# Nanobody variants against a Methylopila DUF3168 protein

The target is a DUF3168 domain-containing protein from an unclassified Methylopila.

Target sequence: MSAELALQRHVVAALRSAPGVTSLVPATNIADEHGRPERFPAIRLGESASFPADLDESFHDLVSFDVVVWSASAGTGEAKTIAAAIRAALPVGIWRVPGLRHCRAKIAGQHVTRDAAKDTVRAVVAFDVVAQS

Starting nanobody, numbered sequentially like the target: QVQLVESGGGLVQAGGSLRLSCAASGFTLSEKTPRWYRQAPGKEREWVAAIKSFSGRTYYADSVKGRFTISRDNAKNTVYLQMNSLKPEDTAVYYCNVKSGYSADSGSYYWGQGTQVTVSA

All structures and effects on binding are computed, not measured, and reflect how a predictive model judged the interface.

## CDR3 and the target's E4

K99N replaced a CDR3 lysine that formed a salt bridge with E4, on a target helix. The variant was predicted to boost binding and became the incumbent. N99 made no lasting contact, but binder S53 gained a hydrogen bond to target E47 and binder Y102 a backbone bond to target S48. Binder A104 left target Q8 and bonded to E4 through its backbone. The benefit probably came from this resettling of the loops.

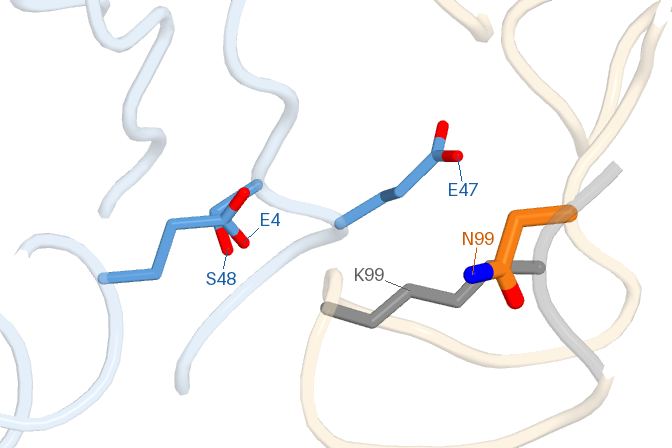
K99N near target E4, E47 and S48, with the old side chain gray, the new one orange and target residues blue. The close-ups each come from a single predicted structure, whose polar contacts are dashed; the discussion ignores those that don't recur across predictions.

## CDR1 and CDR2 around target residues 46–51

T33V+S53Y+S103N changed one residue in each CDR. T33 and S53 had hydrogen-bonded to target E47, T33 also touched target A49, and S103 grazed target E4 and S48. The model found this variant less likely to bind, and it was dropped. V33 rested against E47 and A49, Y53 found no partner, and N103 bonded to target Q8. Losing the bonds to E47 may have hurt, though no mutation was isolated.

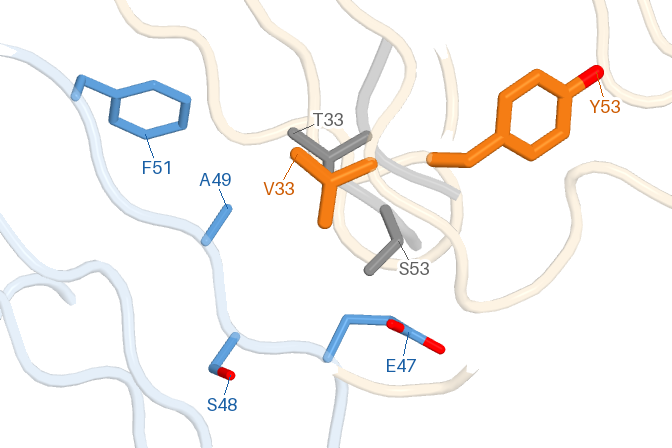
T33V and S53Y beside target E47, S48, A49 and F51.

R35W+S103N replaced a CDR1 arginine lying against target F51, along with the lightly engaged CDR3 serine. Predicted binding fell sharply, so the incumbent stayed. W35 contacted target A49 and F51, N103 made no stable contact, and the nanobody moved, breaking the hydrogen bonds from its T33 and S53 to target E47. The bulky indole may have forced that move.

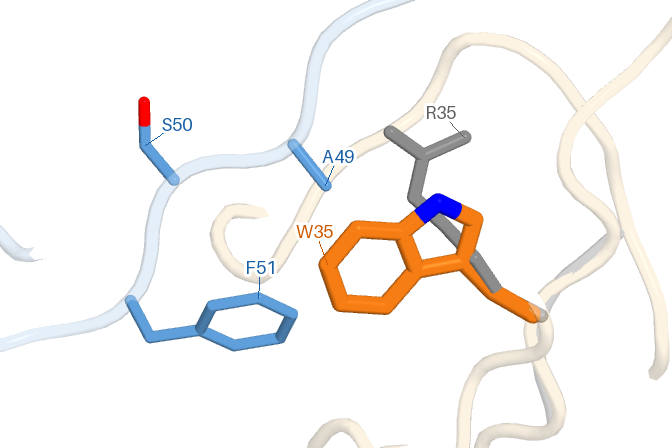
R35W near target A49, S50 and F51, with the old binder overlaid on the new pose.

T33V+K52M+F54Y altered CDR1 and CDR2. T33 had bonded to target E47, and F54 only brushed target R122. K52 had bonded to E47's backbone, touched target S64 and formed a salt bridge with target D66. This variant was more likely to bind, by the model, and all three mutations were carried forward.

The nanobody settled into a new position, with V33 against E47 and M52 across target S48, A49 and S64. Y54 nestled among target G46, D66, V68 and V124, hydrogen-bonding to the backbone of target G35 and, through its own backbone, to D66. Binder R35 left target F51 for a salt bridge with E47. Tyrosine plausibly suits this site by offering a ring for the valines and a hydroxyl for the loop, but the credit belongs to the set.

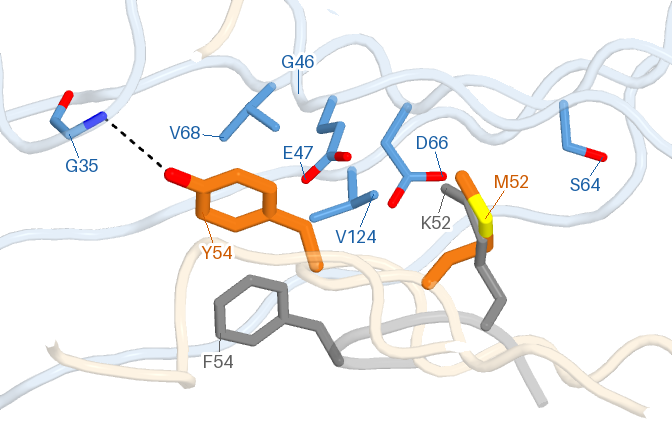
K52M and F54Y among target G35, G46, E47, S64, D66, V68 and V124.

## CDR1, CDR3 and the target's H34 loop

E31Y+N99K replaced a CDR1 glutamate that skimmed target H34, G35 and E47, and restored the lysine where N99 had only grazed E47. The pair was predicted to boost binding and became the incumbent. Y31 lay against H34 and G35. K99 regained its salt bridge to target E4, touched E47 and bonded to the backbone of target S48. An aromatic ring probably covers the H34 loop better than a carboxylate, and lysine may have suited the new pose better than the original one. Their shares could not be separated.

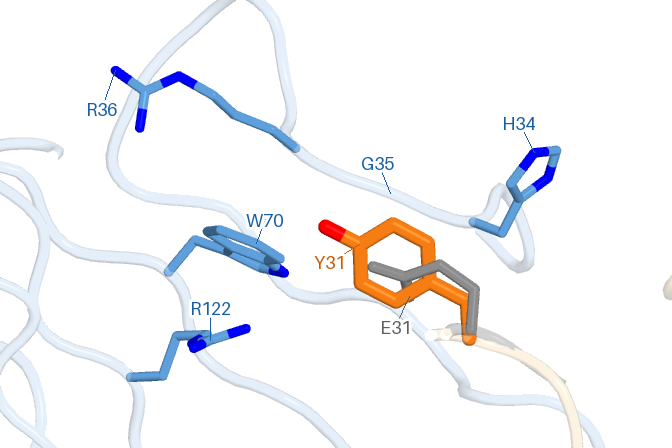
E31Y beside target H34, G35, R36, W70 and R122.

S53K+Y102K put lysines where S53 lightly touched target E47 and D66 and where Y102 leaned on target H34. Binding was predicted to diminish, and neither was kept. K102 still reached H34, while K53 only brushed D66. Neither formed a salt bridge, so the added charges may have gone uncompensated.

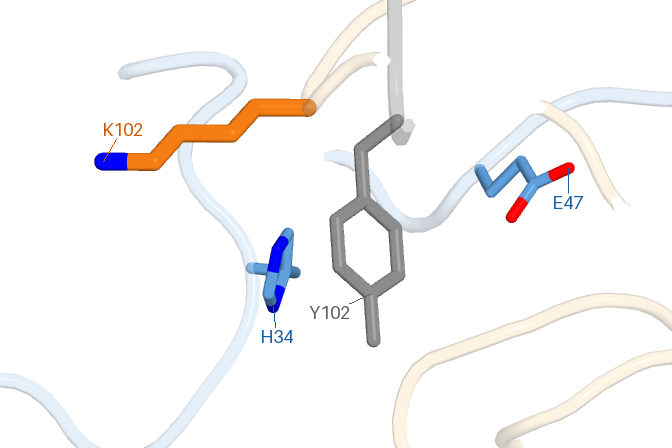
Y102K near target H34 and E47.

## CDR3 and CDR1 between the target's helix and E47

V33N+A104D replaced the valine against target E47 and the alanine against target E4, L5 and Q8. By the model, the variant was less likely to bind, and it was set aside. N33 hydrogen-bonded to E47, but binder R35 lost its salt bridge there as binder K32 gained one. D104 disengaged from the helix, perhaps repelled by E4 and ill suited to the nonpolar L5.

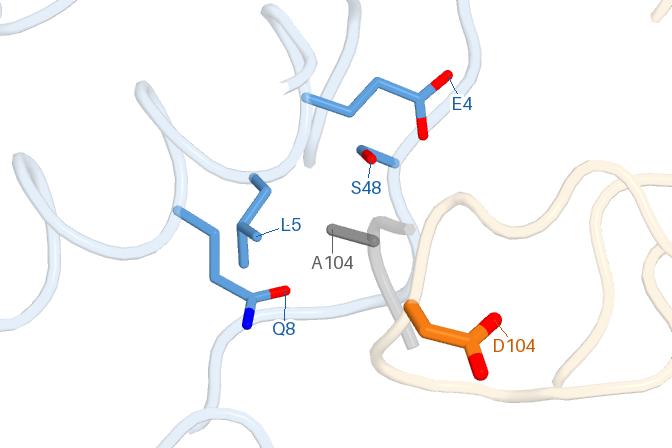
A104D near target E4, L5, Q8 and S48.

G101Q added a side chain to a CDR3 glycine that had only fleeting contact with target E47. Predicted binding was essentially unchanged, and the incumbent stood. Q101 held no contact with the target, suggesting that it faced solvent.

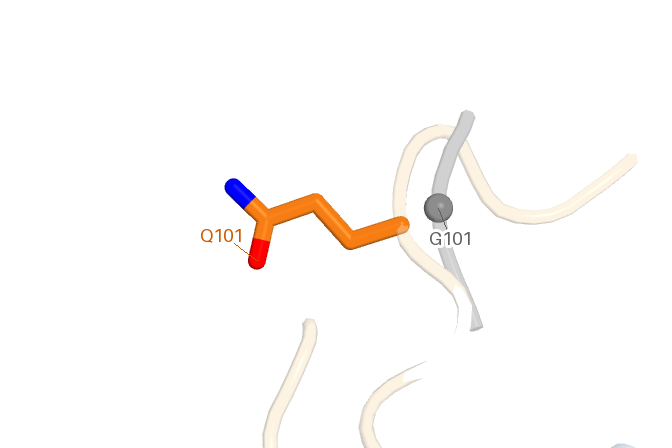
G101Q, with no target residue close enough to draw.

K99T+G101Y+A104V changed that glycine, the lysine reaching target E4, E47 and S48, and the alanine on the target helix. The combination was predicted to diminish binding and was discarded. T99 bonded to E47 but lost E4 and S48, Y101 engaged nothing, and V104 kept E4 while losing target L5 and Q8. Branched valine may fit the helix poorly, and the lost salt bridge may have counted in this pose.

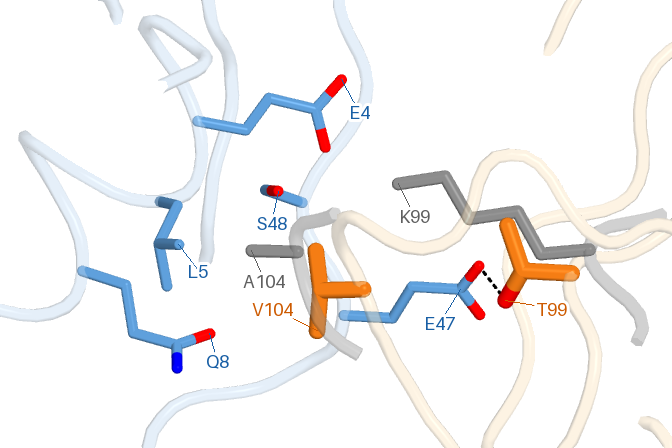
A104V and K99T near target E4, L5, Q8, E47 and S48.

A104S added only a hydroxyl to the alanine touching target E4, L5 and Q8. The model saw no real difference, so alanine stayed. S104 kept E4, lost L5, and hydrogen-bonded to Q8 and target S48. The polar gains apparently offset the lost nonpolar contact.

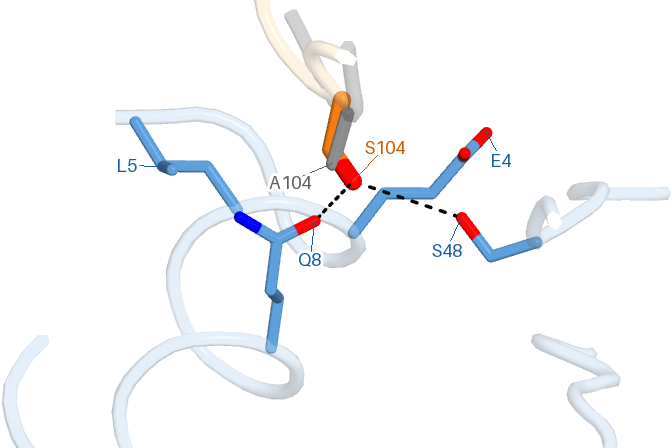
A104S beside target E4, L5, Q8 and S48.

K32R+V33T+Y102G altered K32, at the fringe of target E47, V33, directly against it, and Y102, against target H34. The variant came out less likely to bind and was not kept. T33 hydrogen-bonded to E47, while R32 and G102 made only glancing contacts. Binder Y54 lost its bond to target G35, and binder A104 slipped off target L5. Those losses may have outweighed the new hydrogen bonds, but the responsible mutation was unclear.

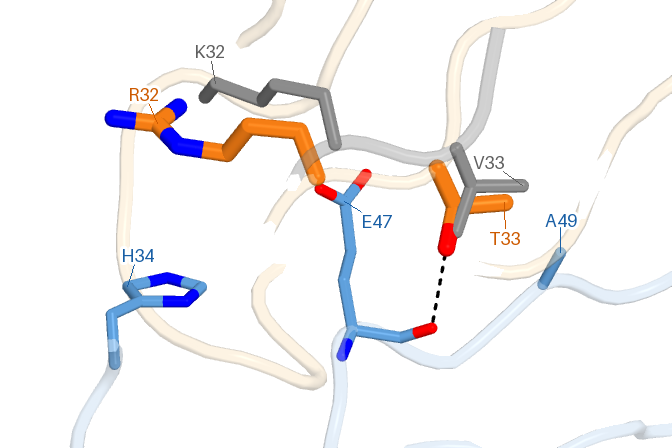
V33T and K32R near target H34, E47 and A49.

## CDR2 on the target's strands, CDR3 at H34

Y59F removed the hydroxyl from a CDR2 tyrosine that lay against target F51, L62, S64 and D128 and hydrogen-bonded to the last two. Predicted binding held level, and tyrosine was retained. F59 touched only F51 and S64. Binder R57 traded its bond to the backbone of target A108 for a salt bridge with D128, which may have compensated.

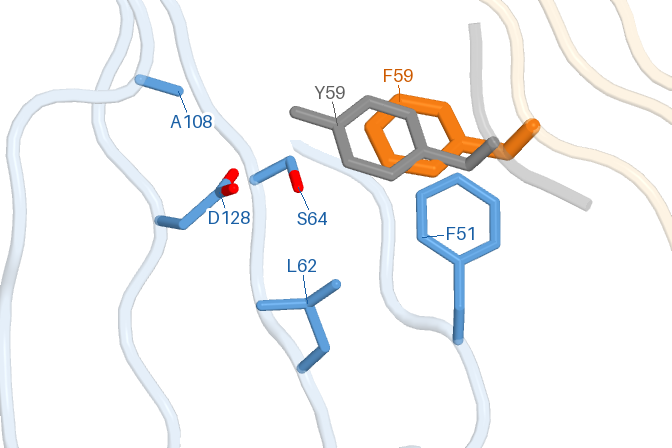
Y59F among target F51, L62, S64, A108 and D128.

Y102S removed the CDR3 ring resting on target H34. The variant was about as likely to bind as the incumbent, which remained. S102 hardly reached H34, and binder A104 lost target L5. The ring seemed to contribute little.

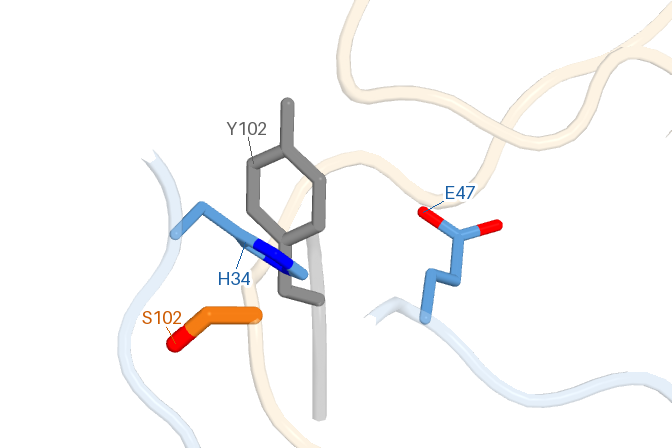
Y102S near target H34 and E47.

Y54H+R57W+Y102W replaced the tyrosine spanning target G35, G46, D66, V68 and V124, the arginine bonded to target A108, and the tyrosine on target H34. The model predicted diminished binding, and the set was dropped. H54 kept D66 and both valines and bonded to target R122, but lost G35 and G46. W57 lay on A108 and target G109 without the hydrogen bond, and W102 touched H34 and target E47. The two CDR2 substitutions plausibly gave up useful backbone bonds, though neither was tested alone.

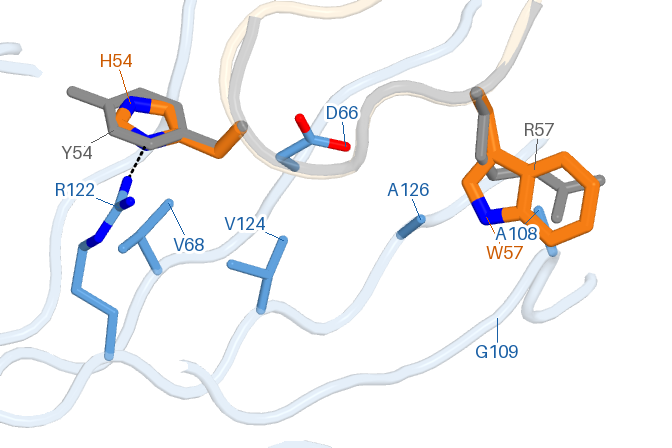
Y54H and R57W near target D66, V68, A108, G109, R122, V124 and A126.

S53R+Y54R placed arginines at the serine skimming target E47 and D66 and at the well-embedded tyrosine next to it. This variant was far less likely to bind, by the model, and was discarded. It could not be placed on the target reliably, so no contacts could be read. Two long cations may have been too much for a site partly lined by valines and close to target R122.

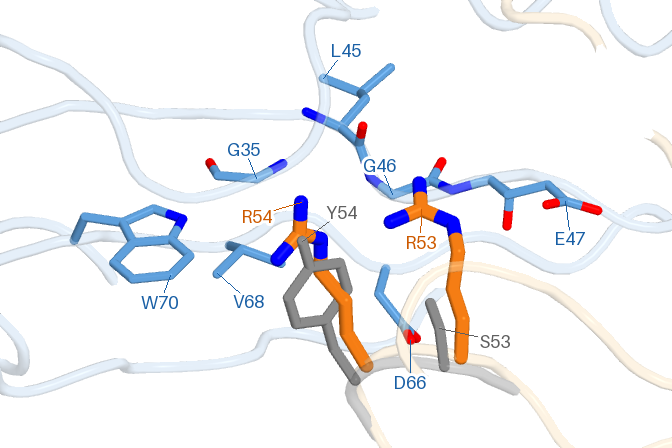
Y54R and S53R overlaid on the earlier design's pose, near target G35, L45, G46, E47, D66, V68 and W70.

## The CDR3 tip

D105E lengthened an aspartate that just grazed target S2. The prediction scarcely moved, and the mutation was not adopted. E105 reached target L5 and formed a salt bridge with target R9. An exposed ion pair at the rim may be worth little in water.

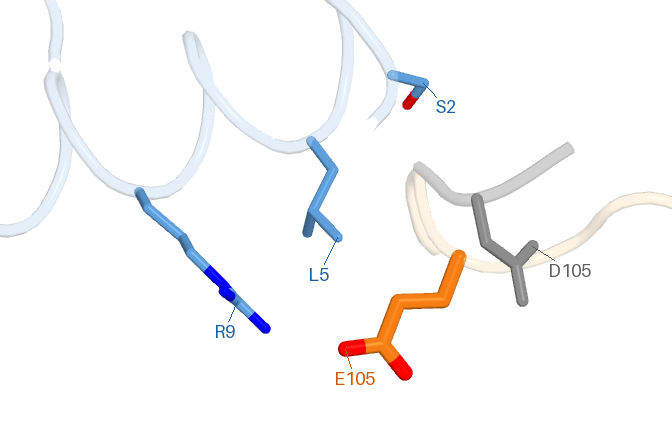
D105E near target S2, L5 and R9.

Y102G+A104S changed the residues resting on target H34 and on target E4, L5 and Q8. Binding was predicted to stay about the same, leaving the incumbent in place. G102 had little contact with H34, while S104 touched E4 and bonded to Q8. This agreed with the tolerance each position had shown for serine.

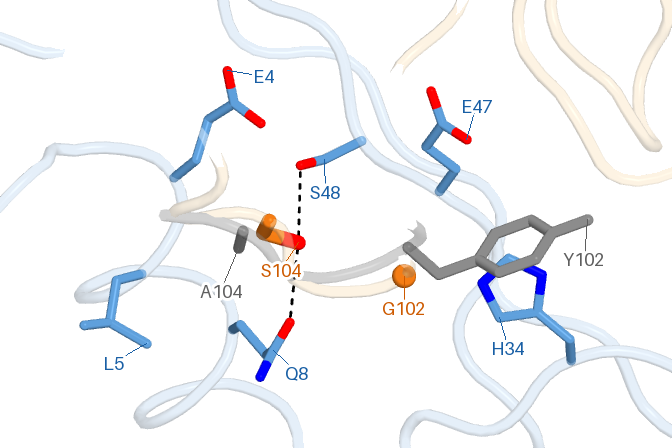
A104S and Y102G near target E4, L5, Q8, H34, E47 and S48.

Y102T put a small, branched residue in place of the ring on target H34. The model again registered no clear change, and tyrosine stayed. T102 only brushed H34 and binder A104 lost target L5, further suggesting that both contacts were dispensable.

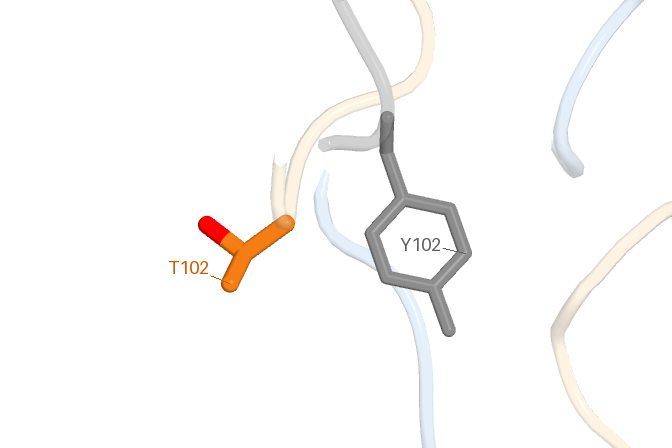
Y102T, with the old binder overlaid on the new pose and no target residue close enough to draw.

## What the predictions favor

The best design carried E31Y+T33V+K52M+F54Y, with K99 restored. It had a confidently modelled interface and was predicted to be far more likely to bind than the start.

Final sequence: QVQLVESGGGLVQAGGSLRLSCAASGFTLSYKVPRWYRQAPGKEREWVAAIMSYSGRTYYADSVKGRFTISRDNAKNTVYLQMNSLKPEDTAVYYCNVKSGYSADSGSYYWGQGTQVTVSA

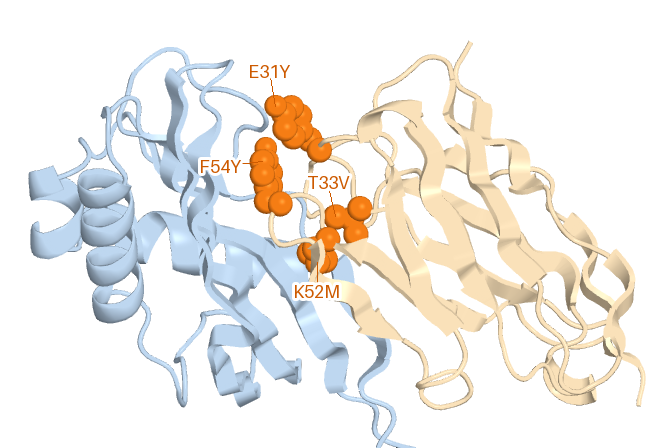
The final complex, with the target pale blue, the binder pale orange and side chains that differ from the start as orange spheres.

The predictions favor a CDR2 that covers the target's strands: nonpolar M52 over target A49 and S64, and Y54 against target V68 and V124 with its hydroxyl within reach of G35. In CDR1 they favor aromatic Y31 on target H34 and G35, with V33 and positively charged R35 at target E47. The four retained mutations arrived in groups, so their individual worth is uncertain.

Binder W47, A50 and an aromatic residue at 59 cover target F51, with tyrosine and phenylalanine performing alike. Binder R57 supplies a hydrogen bond to target A108. In CDR3, position 104 appears to need a small, uncharged residue against the target helix. K99 pairs with target E4 in the final pose, although asparagine did better in the starting design. Positions 101, 102 and 105 tolerated substitutions without predicted gain.

The predictions argue against large residues at binder position 53, tryptophan at 35, histidine or arginine at 54, polar residues at 33 in the final pose, and aspartate or valine at 104, all of which were tested only in combinations. An extra hydrogen bond or salt bridge did not reliably help, and the model appeared to prefer keeping CDR1 and CDR2 closely fitted around target G35, E47 and D66.